Side-chain changes in a minibinder for a GIY-YIG domain-containing protein

The starting design was an 89-residue minibinder that rested mainly its fourth and fifth helices against the target, a GIY-YIG domain-containing protein from Desulfovibrionaceae.

Target sequence: MSITIAGYPAEGPYTSTDDLEDRSGVYTILTRKDATEKWTVLDVGESKGLKSRVETHDRAGCWSRHSRGILGCAPHYTPNKQQAGRKEIEQAIRAKYNPACGER

Starting binder sequence: QNMTAAEFFSKHFGKSDKELQKAFEEWLKTGSKKAAEEFIKLAAKYNPKVAFDLAQLLSNEDLSEKAKENGWKVFDEYLAERKKKKKKQ

Computed backbone of the complex, before any changes:
Amino acid sequence: MSITIAGYPAEGPYTSTDDLEDRSGVYTILTRKDATEKWTVLDVGESKGLKSRVETHDRAGCWSRHSRGILGCAPHYTPNKQQAGRKEIEQAIRAKYNPACGER
Amino acid sequence: QNMTAAEFFSKHFGKSDKELQKAFEEWLKTGSKKAAEEFIKLAAKYNPKVAFDLAQLLSNEDLSEKAKENGWKVFDEYLAERKKKKKKQ
Repeated sequence: MSITIAGYPAEGPYTSTDDLEDRSGVYTILTRKDATEKWTVLDVGESKGLKSRVETHDRAGCWSRHSRGILGCAPHYTPNKQQAGRKEIEQAIRAKYNPACGER
Repeated sequence: QNMTAAEFFSKHFGKSDKELQKAFEEWLKTGSKKAAEEFIKLAAKYNPKVAFDLAQLLSNEDLSEKAKENGWKVFDEYLAERKKKKKKQ
């Protein structure tokens, strides 16, 4: 299953971390009430160990508070990018959707 | 469909001692803030890799509204305190 986020292809969204790989990438956290609703972007970030980052994330409380019933994680893996390239993608997604989490 | 509360506990804490299981069951039964605090603190120590799946569980209709609300509050407080400790270093 796949979606496109700000022009970047992503897998899922997945409803558990079991389907994530611990690879370099940009992860987007999403929510919806049910399968008939479009996903809303809650958060975005980058890591060279995507699964580990999502599994231990400091903002997961914000995700739970803003959840509409279903949370999803959509990874965009970047095997050929360093942190600067990943941050560029992260910022593009954040600029397009202005997500509720990641603000103070 | 999302994991049930029992499936969540079995997946992440199935080999844990009785203290963690008792805290989880008390939180589910009563919804009390104190029980949520005990569970989340012990759970994070036992398996720190449950942030996303716990956030998903807290959205699940299997939990009472009181358990969810106190769970969200306690989870936010725990994560915020953890973040502050990282920044004070």

Helix 4 of the binder lay across a patch that included target T15, V54, W63 and L71, and the loop leading into it met the backbone of target E55. Helix 5 ran along the target stretch from D58 to R65, while helix 1 reached target D18. Every structure described here, and every gain, loss or lack of change, was estimated by computation rather than measured. Each variant was made from the best design so far, called the baseline, and compared with it.

1. The first mutation was F to L at position 52, in helix 4, where the phenyl ring nestled among target T15, S16, T17, I29, V54, W63, L71, G72 and C73. Under this mutation, predicted affinity went down, and the starting design remained the baseline. Leucine kept part of the site but no longer reached target T15, I29, G72 or C73. Although still hydrophobic, it probably filled the pocket less completely than the larger, flat ring.

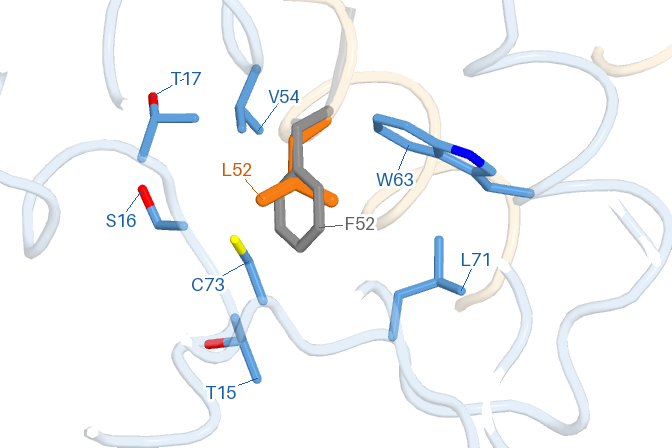
F to L at binder position 52, with the old side chain in gray, the new one in orange, and target residues including V54, W63 and L71 in blue. Each close-up shows one of several predicted models, with close polar atoms joined by dashes; only those that persist from model to model count as bonds in the text.

2. A to T at position 51 altered the start of helix 4, where alanine touched target T56 and shared a backbone hydrogen bond with target E55. This variant was predicted to perform far better than the baseline, and the mutation was carried forward. Threonine kept those contacts and added hydrogen bonds to the backbone of target E55, T56 and H57, so its hydroxyl probably suited the exposed main chain there. Elsewhere, binder H12 engaged target S16 and D18, while binder K11 lost its salt bridge to D18.

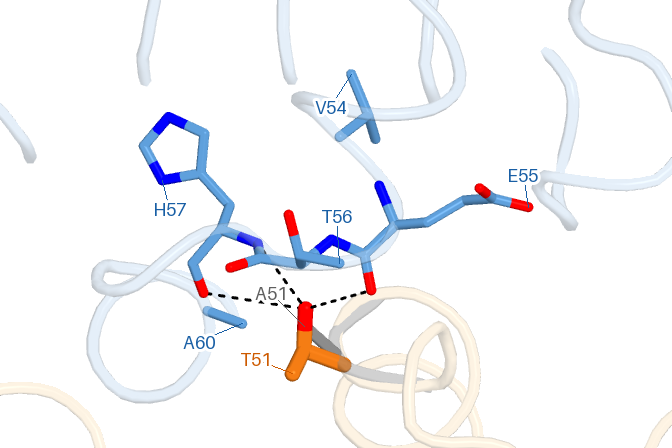
A to T at binder position 51, with target E55, T56 and H57.

3. Q to E at position 56 replaced a helix 4 amide that hydrogen-bonded to the backbone of target T15 and L71 and leaned against L71. With glutamate, the binder was expected to bind far less tightly, and glutamine stayed. The variant could not be placed reliably on the target. A likely explanation is that glutamine can donate hydrogen bonds to backbone carbonyls, whereas charged glutamate, despite its similar shape, cannot.

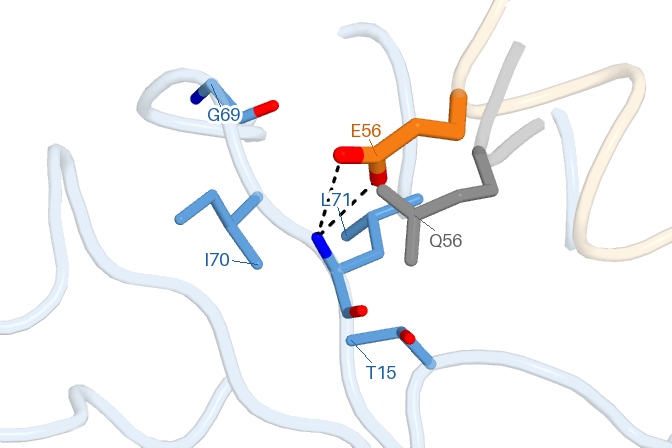
Q to E at binder position 56, with target T15, I70 and L71.

4. K to L at position 86 changed a helix 5 lysine that formed a salt bridge with target D58. The result was modelled as a looser binder than the baseline and was set aside. Leucine found no lasting contact with the target, which suggested that the charge pair had been useful even this close to the binder's end.

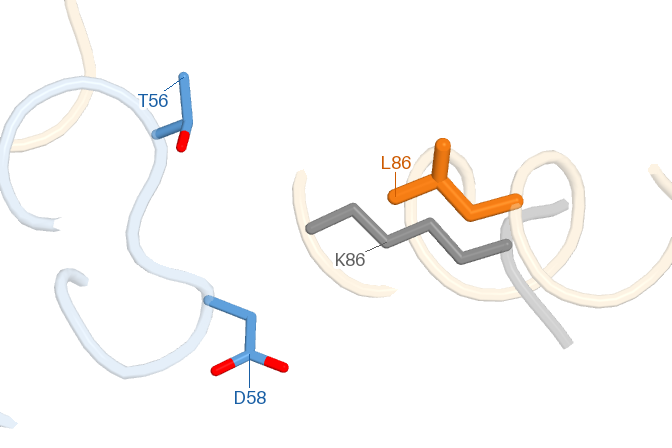
K to L at binder position 86, with target T56 and D58.

5. A to S at position 55 added a hydroxyl to a small helix 4 residue lying against target A60 and S64. The variant showed poorer predicted binding, so alanine was retained. Serine touched the same residues, but binder H12 and D53 lost their hydrogen bonds to target S16. The hydroxyl may have been costly to bury without a new partner, or may have nudged the binder out of position.

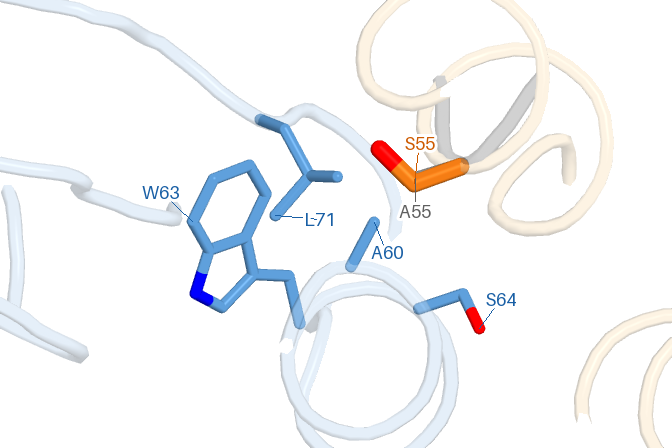
A to S at binder position 55, with target A60, W63 and S64.

6. F to N at position 52 put a small amide in place of the ring that sat among target V54, W63, L71 and their neighbors. Computed affinity fell sharply, and the baseline stood. No dependable bound arrangement emerged. Asparagine is both smaller and more polar than phenylalanine, and presumably could neither fill this largely hydrophobic pocket nor repay the cost of shedding its water.

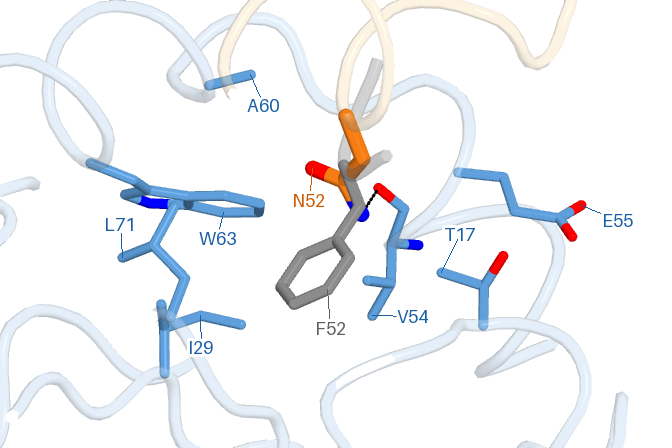
F to N at binder position 52, with target I29, V54, W63 and L71.

7. Q to F at position 56 exchanged the glutamine bonded to the backbone of target T15 and L71 for an aromatic ring. The variant was predicted to perform far worse than the baseline and was dropped. Phenylalanine lay against target T15, I70 and L71 without making those hydrogen bonds, and binder H12 lost its bond to target D18. Taken with the glutamate result, this suggested that the site needed a hydrogen-bond donor more than added nonpolar surface.

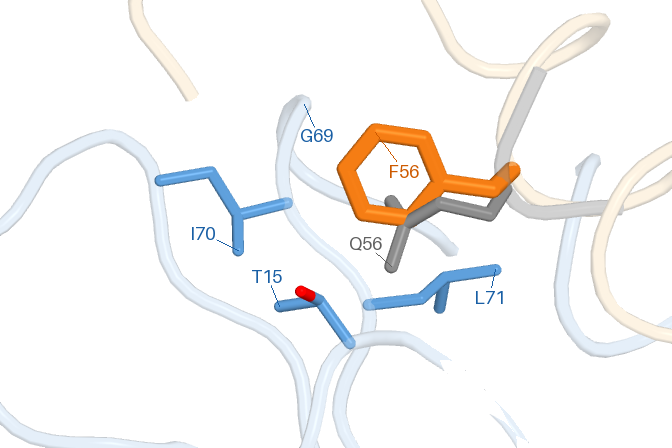
Q to F at binder position 56, with target T15, I70 and L71.

8. D to N at position 76 neutralized a helix 5 aspartate that formed a salt bridge with target R65. The binder was expected to bind about as tightly as before, and the baseline was kept. Asparagine only grazed target G61, but binder E69 took up a salt bridge with R65. That substitute pairing may have offset the loss.

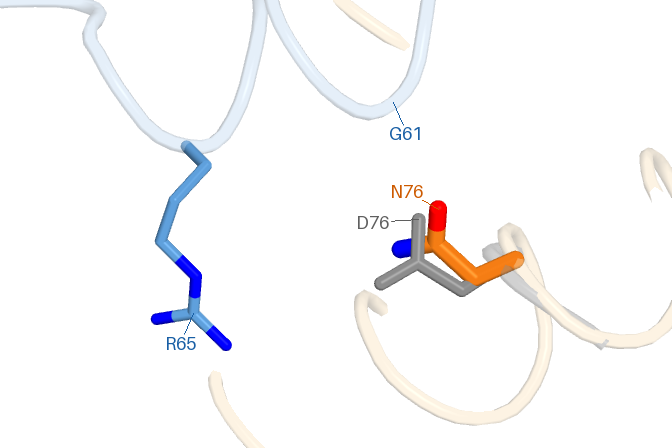
D to N at binder position 76, with target G61 and R65.

9. E to Q at position 61 removed the charge from a loop residue resting against target G69. The result was modelled as roughly as tight a binder as the baseline and was not adopted. Glutamine stayed against G69 and added a hydrogen bond to the backbone of target R68. Such a bond may yield little when it merely replaces one to water.

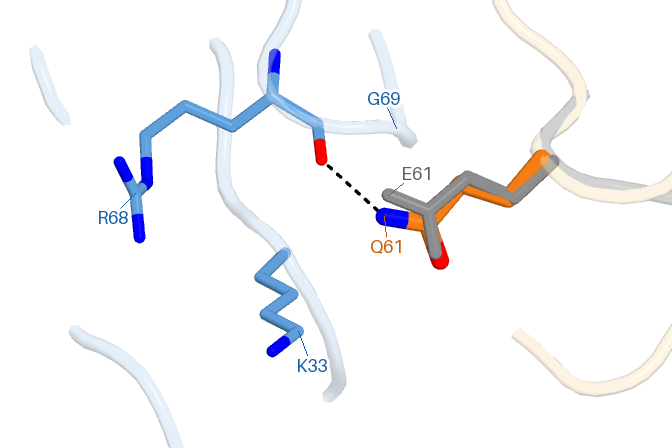
E to Q at binder position 61, with target K33, R68 and G69.

10. H to N at position 12 shortened a helix 1 side chain that touched target S16 and hydrogen-bonded to both S16 and D18. The variant showed weaker computed binding, and histidine remained. Asparagine scarcely reached S16, and binder D53 also lost its contacts with target S16 and the T17 backbone. Histidine's greater reach probably helped hold this polar network together.

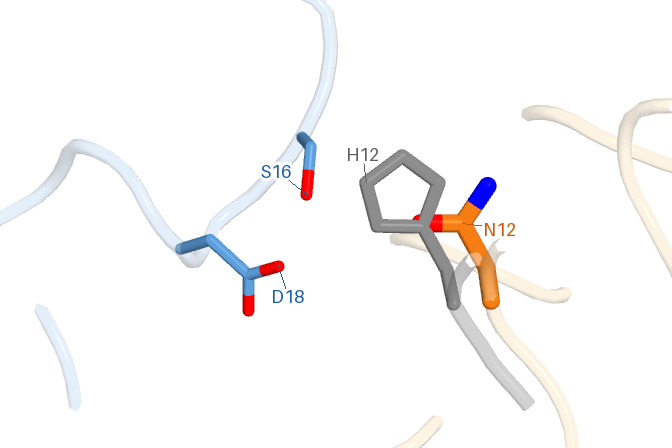
H to N at binder position 12, with target S16 and D18.

11. F to L at position 52 was tried again, now with threonine at binder position 51, replacing the ring seated among target V54, W63 and L71. Predicted affinity went down steeply, and phenylalanine was retained. This time the modelling gave no trustworthy placement of the binder. Poorer filling of the pocket was again the likely cause, although no contacts were available to explain why the penalty was larger on this baseline.

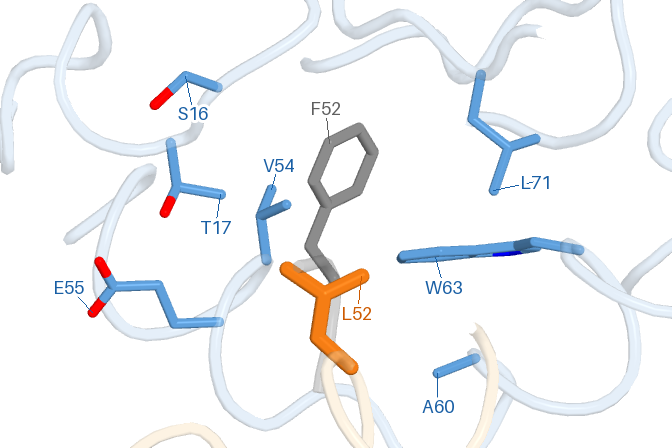
F to L at binder position 52, with target T17, V54, W63 and L71.

12. K to H at position 49 altered the loop before helix 4, where lysine lay against target E55 and T56. The variant was predicted to perform on par with the baseline, which stayed in place. Histidine preserved both contacts and added a hydrogen bond to E55. Either side chain seemed able to cover this patch adequately.

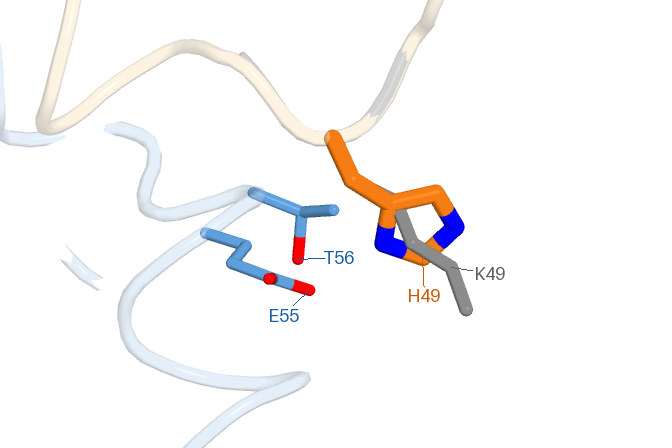
K to H at binder position 49, with target E55 and T56.

13. W to I at position 72 replaced a bulky helix 5 ring that touched target S64 and R65. With isoleucine, the binder was expected to bind more tightly, and this variant became the baseline. Isoleucine touched the same target residues, while binder R82 lost a contact with target T56. The smaller side chain may have fitted more comfortably, but the contacts did not explain the gain.

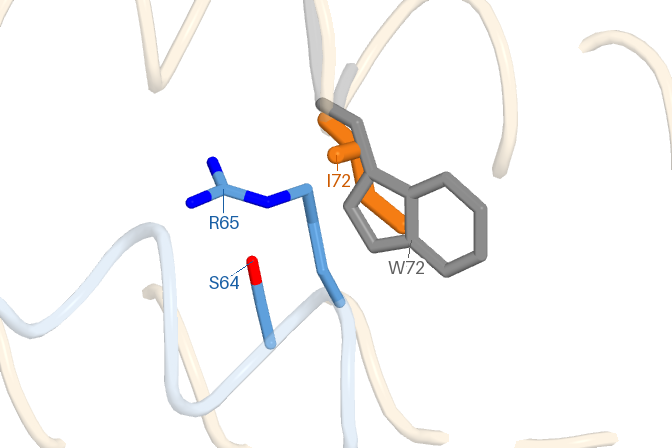
W to I at binder position 72, with target S64 and R65.

14. V to K at position 50 introduced a positive charge into the loop before helix 4, where valine shared a backbone hydrogen bond with target E55. The result was modelled as a tighter binder than the baseline and replaced it. Lysine formed a salt bridge with target D18 instead. That attraction apparently outweighed the loss of the backbone bond and of some other contacts, including the hydrogen bond from binder T51 to target T56.

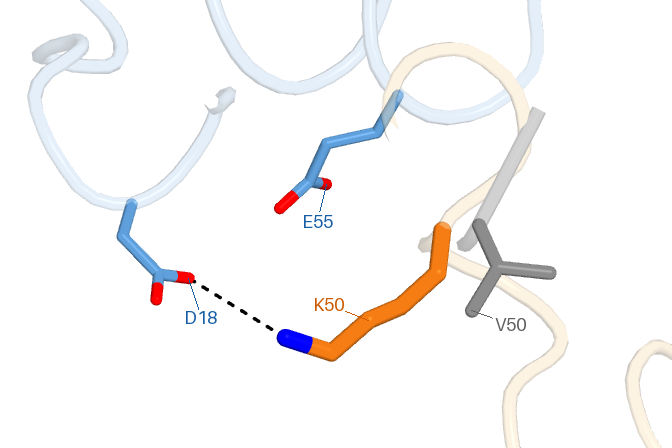
V to K at binder position 50, with target D18 and E55.

15. D to E at position 53 lengthened a helix 4 acid that hydrogen-bonded to target S16 and the T17 backbone, close to the like charge of target D18. The variant showed essentially unchanged predicted binding, so aspartate stayed. Glutamate kept those bonds, added contact with T17 and avoided D18, and binder N2 reached target K33 and I70. However, binder H12 lost its hydrogen bonds and binder K50 its salt bridge, so gains and losses may have cancelled.

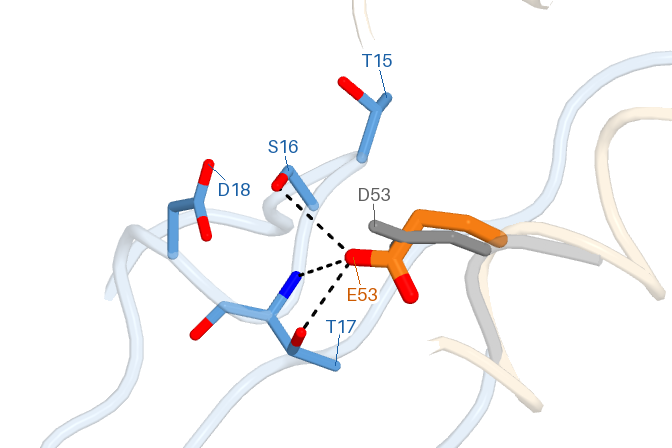
D to E at binder position 53, with target S16, T17 and D18.

16. E to R at position 61 reversed the charge of the loop residue beside target G69. Under this mutation, computed affinity held steady, and the baseline was kept. Arginine touched target K33 as well as G69. Since acidic, neutral and basic residues all fared similarly, charge probably mattered little here.

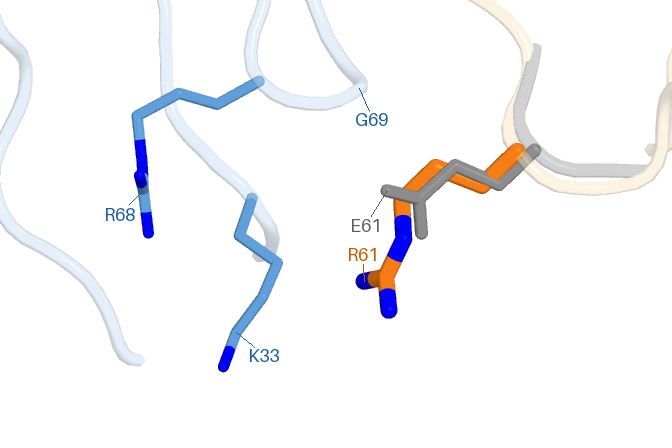
E to R at binder position 61, with target K33, R68 and G69.

The best design overall was variant 14, which combined A to T at position 51, W to I at position 72 and V to K at position 50. It was predicted to bind far better than the starting design, and its interface was modelled with confidence.

Final binder sequence: QNMTAAEFFSKHFGKSDKELQKAFEEWLKTGSKKAAEEFIKLAAKYNPKKTFDLAQLLSNEDLSEKAKENGIKVFDEYLAERKKKKKKQ

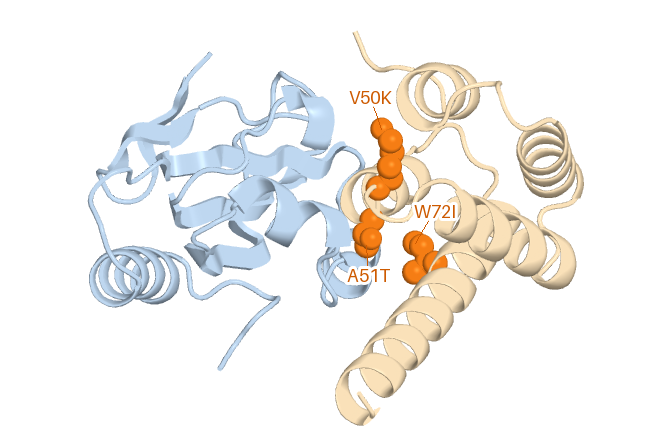
The whole final complex, with the target in pale blue, the binder in pale orange, and the changed binder side chains K50, T51 and I72 as orange spheres.

For this target, the predictions favored an interface centered on binder helix 4. They called for phenylalanine at position 52 to fill the pocket around target V54, W63 and L71, glutamine at 56 to bond with the backbone of target T15 and L71, and threonine at 51 to engage the backbone around target E55. Nearby, a small nonpolar alanine was preferred to serine at binder position 55.

Around that core, the predictions favored lysines at binder positions 50 and 86, facing target D18 and D58, along with histidine at 12 to reach target S16 and D18, and isoleucine over tryptophan at 72. Binder positions 49, 53, 61 and 76 tolerated the substitutions tried. The changes to avoid above all were a smaller or polar residue at position 52 and an acid or a nonpolar ring in place of the amide at position 56.